Antibody substitutions against a zinc ribbon domain-containing protein

The target is a bacterial zinc ribbon domain-containing protein, possibly shown here as a single domain. The site spans one face of a helix, a neighbouring strand and nearby loops. The binder is an antibody Fv with a heavy chain (HC) and a light chain (LC), each numbered sequentially rather than by an antibody convention.

Target: MSLLIEPVFSGPRKVLQQAHDILAAAHIASRLTLPKRTDSLLKVSREHADQARMLLARWNVPEGRVLSAVEAAFYFCPACHAALSDGALRCPACGAFVGDPHAL

Starting design: VH: QVQLVQSGAEVKKPGASVKVSCKASGYTFDSNKVHWVRQAPGQGLEYMGWINLILDLTNYAQKFQGRVTMTRDTSISTVYMEVRRLRSDDTAVYYCATQDDYIDVWGQGTLVTVSS VL: DIVMTQSPSSLSASVGDRVTITCRASQNVDDLLHWYQHEPGKAPKLLIYAATKLQGGVTSRFSGSGSGTDFTLTISTLQPEDFATYYCLQDSIFPLTFGGGTKVDIK

Co-folded model of the target and the binder:
């Protein structure tokens, strides 16, 4: 049983639902998330992340974006690698500041 | 607002097939996906699978792989769900439902009775 | 498959009672949990979407709370038309899975 933690695609909900269906048809398990912002994330296991990125890249819809492994890394705490919730200022596992002090 | 109208009740023998229709009334389908759900007598709701009308893809829950086929006829705004090799435990009310952001519009249900 | 454990499976209540129904997911489904009301012979009706948001046209007696794995549907003041079966549904991870249902009967 693989954890579905690796974000591979971001976009509006309806675009994400289509990406979710593309991966489901290819038998790649994915988890659709729904943060309280305009963009949602599609997450897969790390084992399937590269395959998922390749399949979604062929789809190439302008309203959605395939997340590279480098971009996906920003969804994890740099200190302890715990997954970060949307908009978190502090890592829930270790307390490290993870907010953007220049964002506002 | 979209309404979904399903075909009428059916009585079938074991081993037969049934094909239930689900038609969007008043407008063409404007959602991207139609789901099928059933409820056997005295049981809860059981998810069967979906047909994605934009991508022309289907996906079925593992229990129904190989026995269920979902198709569409866009010229009449209708989707179909077929169950083959019917068994007595396929007796249920079958519902179609559309998804915009969430599953929100349901058909009235189609009773399929499988008896020898 | 994500297992949705819904409790209680049935309850008896009187008009005017406050009713709570819980649903627990076997994995994190974020806020992608929805609540439906179902009367036999009728189509299921969406009450609460995205865990907490009231569907248009649904009475504010219904409310939802929770995220992640633990979710609650609350009926603040039970009315005669609320005697039905209630289901949670997750649509985060295919296949979509329903809870086992909670039948709310008149006492």
């Amino acid at each position: 049983m693989s954890l579905l933690i690796e974000p591979v695609f971001s976009g509006p909900r309806k675009v994400l639902q289509q990406a979710h269906d593309i991966l489901a048809a290819a038998h790649i398990a994915s988890r659709l998330t729904l943060p309280k912002r305009t963009d949602s994330l599609l997450k897969v296991s790390r084992e399937h992340a590269d395959q998922a990125r390749m399949l979604l890249a062929r789809w190439n819809v302008p309203e959605g974006r395939v997340l590279s492994a480098v971009e996906a890394a920003f969804y994890f705490c740099p200190a302890c690698h715990a997954a970060l919730s949307d908009g978190a200022l502090r890592c829930p596992a270790c307390g490290a500041f993870v907010g953007d002090p220049h964002a506002l | 607002q979209v309404q979904l109208v399903q075909s009428g009740a059916e009585v079938k023998k074991p081993g037969a097939s049934v094909k239930v229709s689900c038609k969007a009334s008043g407008y063409t389908f404007d959602s991207n996906k139609v789901h099928w759900v059933r409820q056997a007598p005295g049981q809860g709701l059981e998810y069967m699978g979906w047909i994605n009308l934009i991508l022309d893809l289907t996906n079925y829950a593992q229990k129904f792989q190989g026995r269920v086929t979902m198709t569409r006829d866009t010229s009449i705004s209708t989707v179909y769900m077929e169950v083959r090799r019917l068994r007595s435990d396929d007796t249920a009310v079958y519902y179609c439902a559309t998804q915009d952001d969430y599953i929100d519009v349901w058909g009235q249900g189609t009773l399929v009775t499988v008896s020898s | 498959d994500i297992v949705m454990t819904q409790s209680p499976s049935s309850l008896s209540a009187s008009v005017g009672d406050r009713v709570t129904i819980t649903c627990r997911a076997s994995q994190n489904v974020d806020d992608l949990l929805h609540w439906y009301q179902h009367e036999p012979g009728k189509a299921p009706k969406l009450l609460i979407y995205a865990a907490t948001k009231l569907q248009g046209g649904v009475t504010s007696r219904f409310s939802g709370s929770g995220s992640g794995t633990d979710f609650t549907l609350t009926i603040s003041t039970l009315q005669p038309e609320d005697f039905a079966t209630y289901y949670c549904l997750q649509d985060s991870i295919f296949p979509l899975t329903f809870g086992g249902g909670t039948k709310v009967d008149i006492k």

All structures and binding effects described here come from computer prediction, and none has been measured.

At the start, the HC lies mainly along the target helix from R13 to A25, while the LC meets the target strand from R31 to T33. Each mutant is built on, and compared with, the best design so far, called the template.

1. L to Q at HC position 57, in CDR-H2, is predicted to be very harmful. The template's leucine rests against I22 and A25 on the target helix, and the mutant has no reliably modelled binding mode. A polar amide is presumably a poor replacement for leucine's branched hydrocarbon tip on this nonpolar patch.

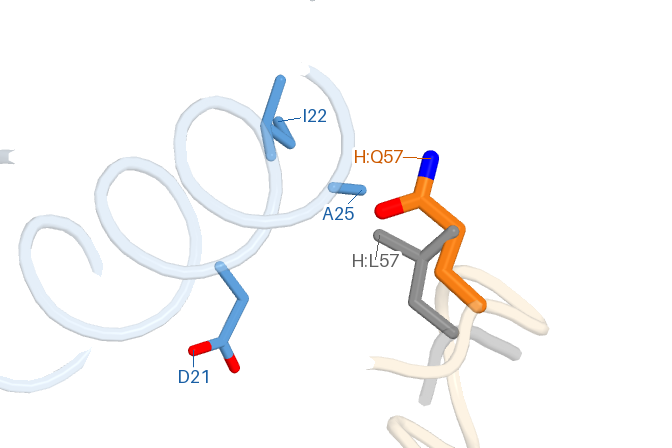
HC L to Q at position 57 beside target D21, I22 and A25, with the old side chain gray, the new one orange and target residues blue. These views use one predicted model apiece and draw its polar contacts as dashes; the text counts only contacts that most of the models share.

2. Changing I to V at LC position 93, in CDR-L3, is predicted to be harmless, with no clear gain. Isoleucine touches target L4 and R31, whereas valine, one carbon shorter, keeps only R31. The contact with target L4 therefore seems dispensable. The template stays as it is.

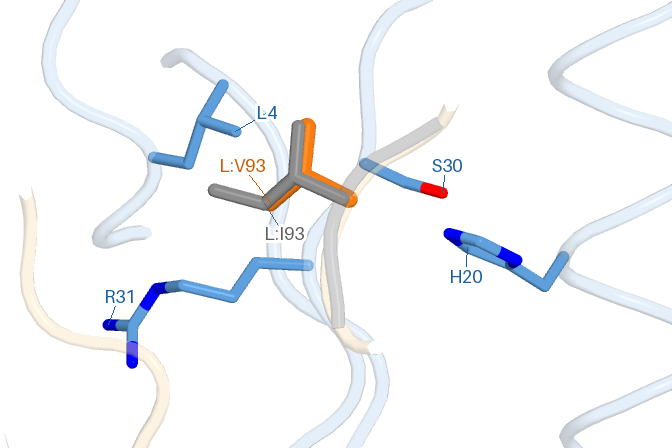
LC I to V at position 93, with target L4, H20, S30 and R31.

3. This mutant combines L to F at HC position 55 (CDR-H2), D to N at HC position 101 (CDR-H3) and S to G at LC position 92 (CDR-L3), and is predicted to be harmful. In the template, HC L55 lies against target Q18 and I22, HC D101 has a backbone hydrogen bond with target Q17, and LC S92 hydrogen-bonds to target H20 and L32. The mutant's placement is uncertain. Added bulk, lost charge or a looser backbone could each contribute.

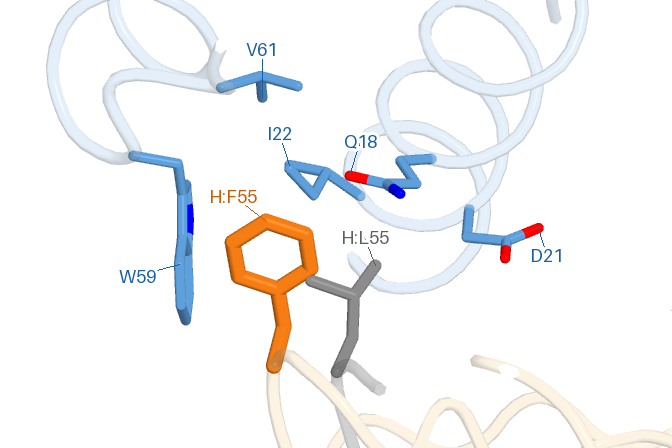
HC L to F at position 55, with target Q18, D21, I22 and W59.

4. T to D at LC position 52 and K to N at LC position 53, both in CDR-L2, are together predicted to be helpful. Neither old residue touches the target steadily. The new D52 just reaches target K36, while N53 has no steady contact. Adding an acid and removing a base plausibly suits the nearby target lysine, though their shares cannot be separated. Both enter the template.

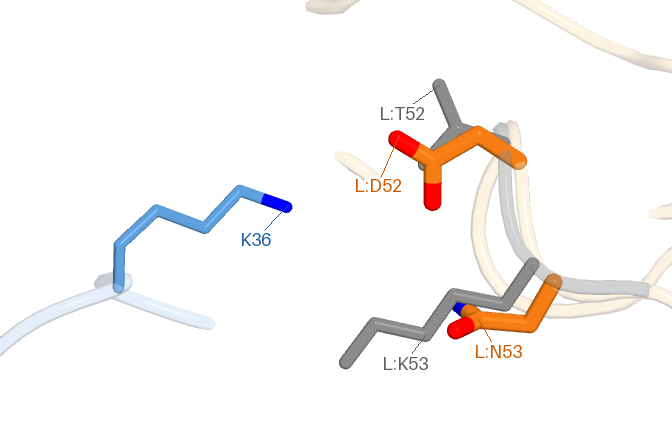
LC T to D at position 52 and K to N at position 53, with target K36.

5. Next come L to W at HC position 57 and, in CDR-L1, D to H at LC position 31 and L to P at LC position 32, a set predicted to be highly harmful. In the template, LC D31 touches target L34 and forms a salt bridge with target K36, and LC L32 covers target L32, T33 and L34. No dependable complex emerges. Histidine removes the acid, proline restricts the backbone, and tryptophan may crowd target I22 and A25.

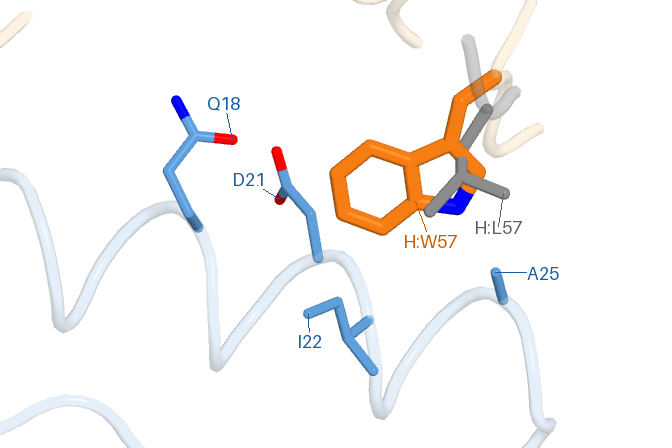
HC L to W at position 57, overlaid on the template's pose, with target Q18, D21, I22 and A25.

6. N to L at HC position 52 (CDR-H2), D to G at HC position 100 (CDR-H3) and F to V at LC position 94 (CDR-L3) are jointly predicted to be very harmful. HC N52 hydrogen-bonds to target Q18 and D21, HC D100 pairs with target K14, and LC F94 only grazes target H20. Leucine and glycine cannot supply those polar side-chain interactions, which may explain why the mutant finds no convincing position.

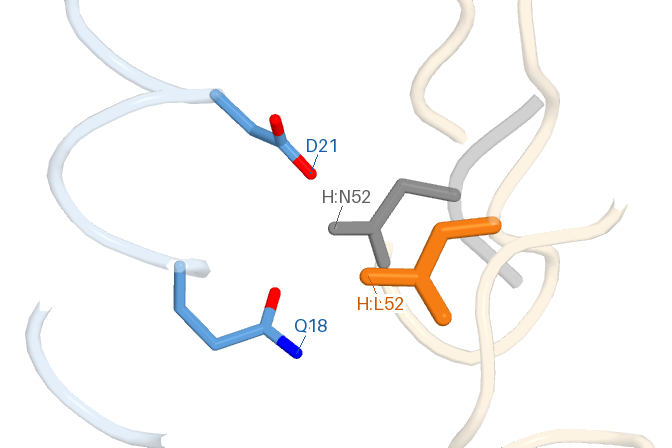
HC N to L at position 52, overlaid on the template's pose, with target Q18 and D21.

7. A mutant with L to M at HC position 57, L to G at LC position 32 and I to Y at LC position 93 is predicted to be severely harmful. All three old residues make nonpolar contacts, HC L57 with the target helix and the LC pair with the strand region. Methionine is more flexible, glycine removes a side chain, and tyrosine needs more room near target L4 and R31. The binding mode is unresolved, and no substitution can be singled out.

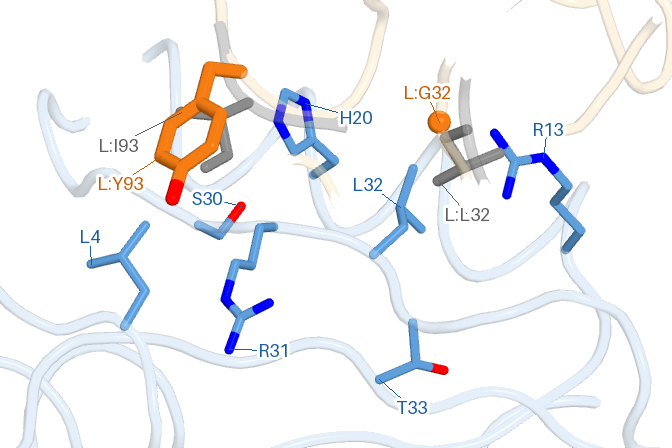
LC I to Y at position 93 and L to G at position 32, with target L4, R31, L32 and T33.

8. On its own, L to F at HC position 57 is predicted to be very harmful. Leucine's fit against target I22 and A25 gives way to an uncertain complex. Phenylalanine is also hydrophobic, so hydrophobicity alone appears insufficient here. Its broad, rigid ring is probably the wrong shape.

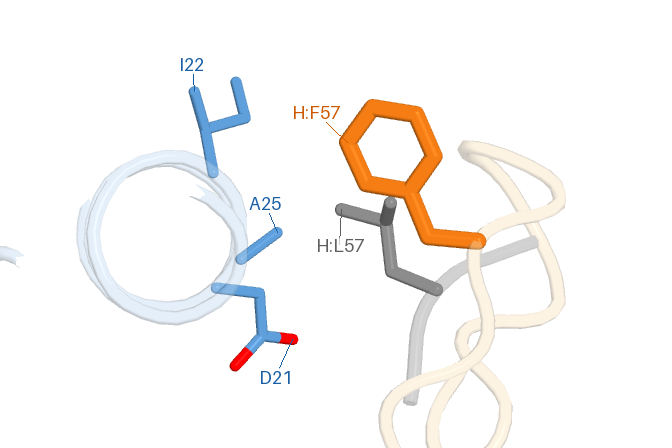
HC L to F at position 57, with target D21, I22 and A25.

9. The combination of N to F at HC position 52, Q to L at HC position 99 (CDR-H3) and S to W at LC position 92 is predicted to be strongly harmful. HC Q99 merely brushes target Q17, but HC N52 hydrogen-bonds to target Q18 and D21, and LC S92 pairs with the backbone of target L32. The mutant cannot be placed with confidence. Large rings may disrupt these closely spaced polar contacts.

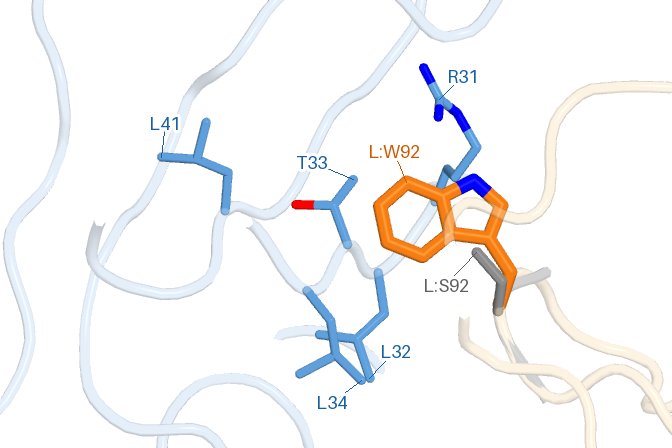
LC S to W at position 92, overlaid on the template's pose, with target R31, L32, T33 and L34.

10. L to I at HC position 57 is predicted to be harmful. Isoleucine lies against target D21 instead of I22 and A25, and HC N59 loses its contact with target A24. The two side chains are isomers, but isoleucine branches closer to the backbone. This position apparently senses shape as well as size.

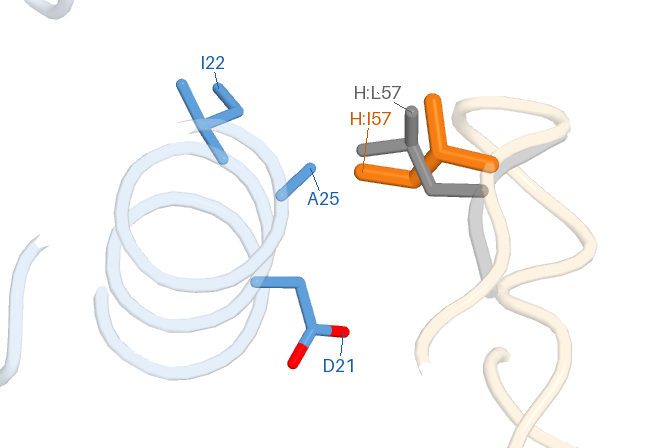
HC L to I at position 57, with target D21, I22 and A25.

11. W to R at HC position 50, in CDR-H2, is predicted to be very helpful. Tryptophan simply rests against target D21, whereas arginine forms a salt bridge with it, joining HC K33 of CDR-H1. HC K33 also gains contact with target Q17, including a hydrogen bond to its backbone, and HC N52 settles against target D21. A positive partner likely suits this carboxylate better than an aromatic ring does. The template takes the arginine.

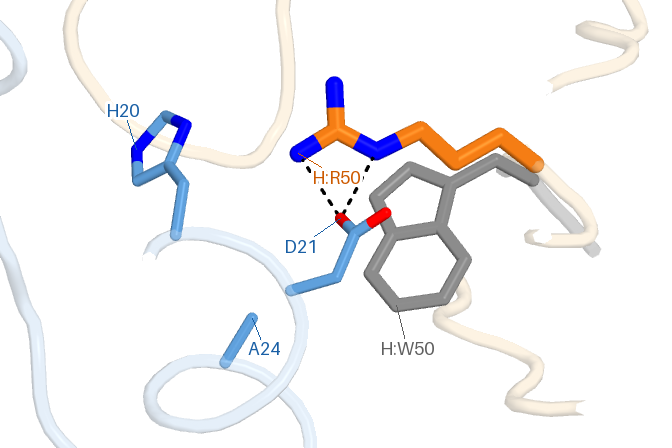
HC W to R at position 50, with target H20, D21 and A24.

12. Together, L to R at HC position 55, N to D at HC position 59 (CDR-H2) and N to S at LC position 28 (CDR-L1) are predicted to be highly harmful. In this template, HC L55 contacts target Q18, I22 and W59, HC N59 hydrogen-bonds to the backbone of target D21 and A25, and LC N28 touches target R31. No trustworthy pose results. Arginine brings charge to a largely nonpolar patch and aspartate lacks asparagine's donor group, so either could be costly.

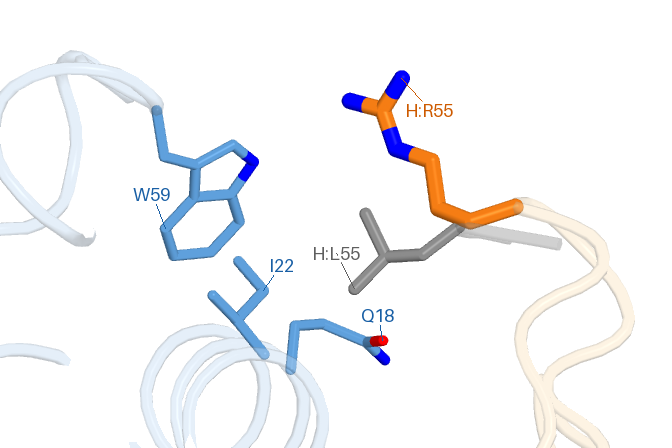
HC L to R at position 55, overlaid on the template's pose, with target Q18, I22 and W59.

13. I to N at HC position 54, in CDR-H2, is predicted to be harmless, performing about as well as the template. Both side chains lie against target Q18, which suggests that this polar neighbour does not need a hydrophobic partner here. The template is unchanged.

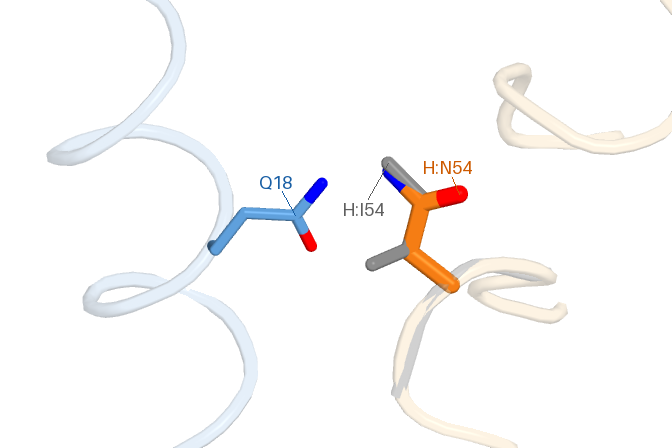
HC I to N at position 54, with target Q18.

14. I to N at HC position 54 returns with L to V at LC position 32 and L to D at LC position 96 (CDR-L3), and the set is predicted to be helpful. HC N54 now only skims target Q18. LC position 32 shifts from target L32 and L34 to T33 and L34, and position 96 has no steady target contact before or after. HC R50 nestles against target D21 as HC N52 eases away, and LC D31 gains contact with target L34. Since the HC substitution was neutral alone, the benefit probably involves the LC ones, but the contacts do not reveal which. All three join the template.

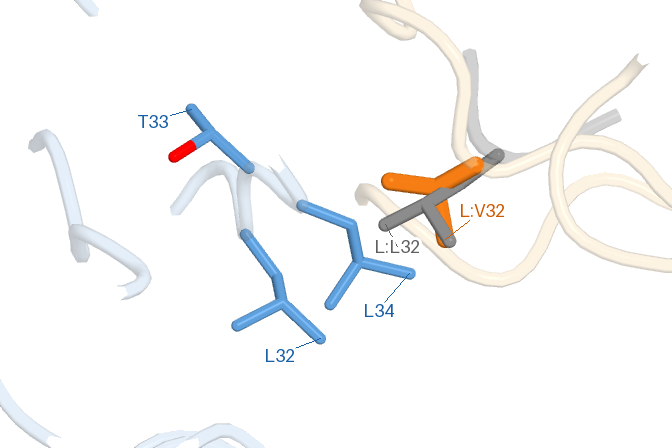
LC L to V at position 32, with target L32, T33 and L34.

15. N to Y at HC position 59, V to A at LC position 32 and I to F at LC position 93 are predicted to be very harmful as a group. Tyrosine replaces an amide that hydrogen-bonds to the target helix, alanine offers less surface to target T33 and L34, and phenylalanine adds bulk beside target L4 and R31. With no credible pose for the mutant, these remain possible causes only.

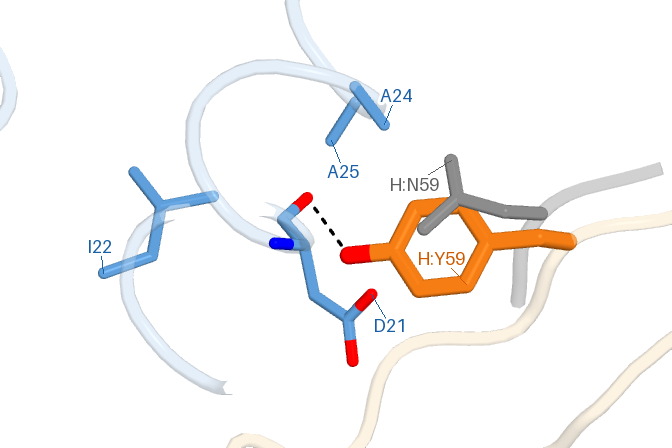
HC N to Y at position 59, with target D21, I22, A24 and A25.

16. For V to I at LC position 29, in CDR-L1, the substitution is predicted to be harmless. Neither residue touches the target steadily. HC Y102 and LC D31 both lose contact with target L34, apparently at little cost. The template keeps valine.

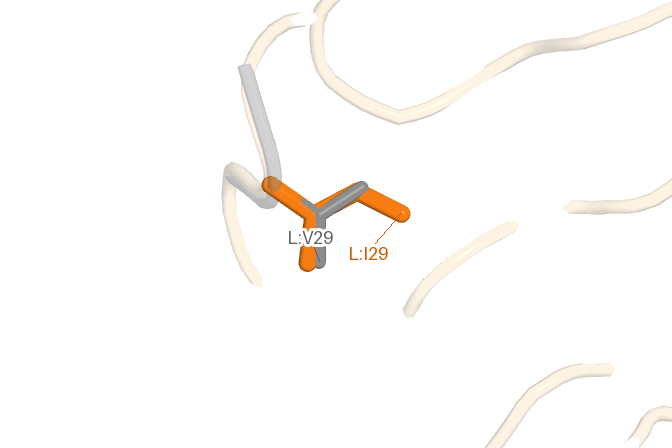
LC V to I at position 29, with no target residue close enough to be drawn.

17. N to D at HC position 32 (CDR-H1), L to E at HC position 55 and V to T at LC position 32 are collectively predicted to be severely harmful. HC N32 has only a glancing contact with target Q18. Glutamate, however, puts charge where leucine meets target I22 and W59, and threonine puts a hydroxyl beside target L34. The complex is poorly defined, possibly because these nonpolar contacts are spoiled.

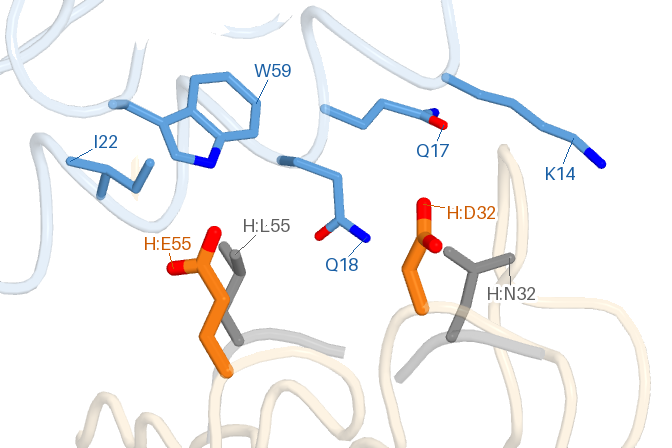
HC L to E at position 55 and N to D at position 32, overlaid on the template's pose, with target K14, Q17, Q18, I22 and W59.

18. Pairing L to S at HC position 57 with F to V at LC position 94 is predicted to be harmful. Serine loses target I22 and hardly reaches D21 and A25, while valine keeps phenylalanine's contact with target A24 and adds H20. HC K33 and R50 sit less snugly against the helix, although HC N52 and L55 gain contact with target D21, and LC D30 with target R31. Given the earlier results at HC position 57, serine is the likelier cause, though it is not tested alone.

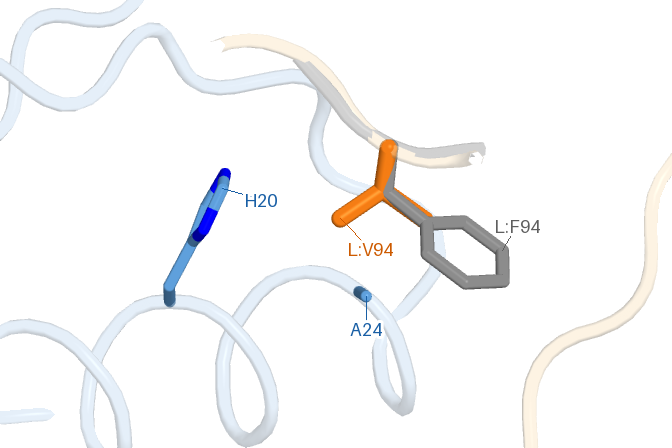
LC F to V at position 94, with target H20 and A24.

The best design overall is mutant 14, predicted to be far better than the start and with a confidently modelled interface. Its HC carries W to R at position 50 and I to N at position 54. Its LC carries L to V at position 32, T to D at position 52, K to N at position 53 and L to D at position 96.

Final design: VH: QVQLVQSGAEVKKPGASVKVSCKASGYTFDSNKVHWVRQAPGQGLEYMGRINLNLDLTNYAQKFQGRVTMTRDTSISTVYMEVRRLRSDDTAVYYCATQDDYIDVWGQGTLVTVSS VL: DIVMTQSPSSLSASVGDRVTITCRASQNVDDVLHWYQHEPGKAPKLLIYAADNLQGGVTSRFSGSGSGTDFTLTISTLQPEDFATYYCLQDSIFPDTFGGGTKVDIK

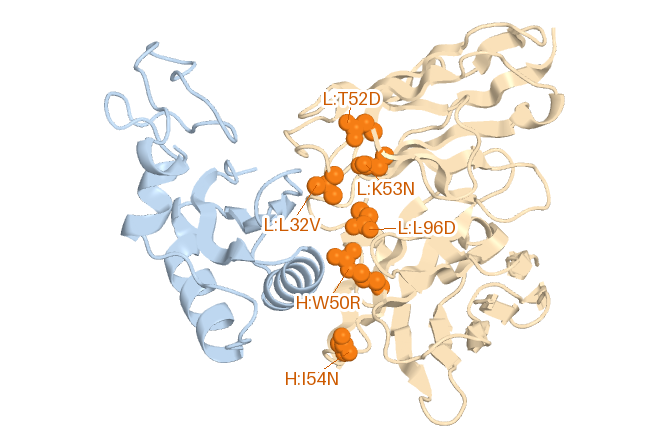
The whole final complex, with the target pale blue, the binder pale orange and the side chains that differ from the start as orange spheres.

The predictions favor a binder that matches the target's charges. Target D21 is best met by positive side chains, HC K33 and R50, with the arginine giving the clearest gain. The target's basic residues are met by aspartates: HC D100 and D101 at K14, HC D101 at R13, LC D30 at R31, and LC D52 at K36, a salt bridge in the final model.

The nonpolar patches favor aliphatic side chains. Leucine at HC position 57, over target I22 and A25, outperforms every mutant that replaces it. Leucine is also preferred at HC position 55, by target I22 and W59, and valine or leucine at LC position 32, by target L34. HC N52, HC N59 and LC S92 supply hydrogen bonds from compact polar groups. Apart from HC position 57, the evidence for these preferences comes from combined substitutions and is less certain.

HC position 54 and LC positions 29 and 93 tolerate the modest changes tried singly. The predictions argue against reshaping HC L57 and, more tentatively, against charge at HC position 55, very small residues or proline at LC position 32, and bulky rings in place of the compact hydrogen-bonding residues.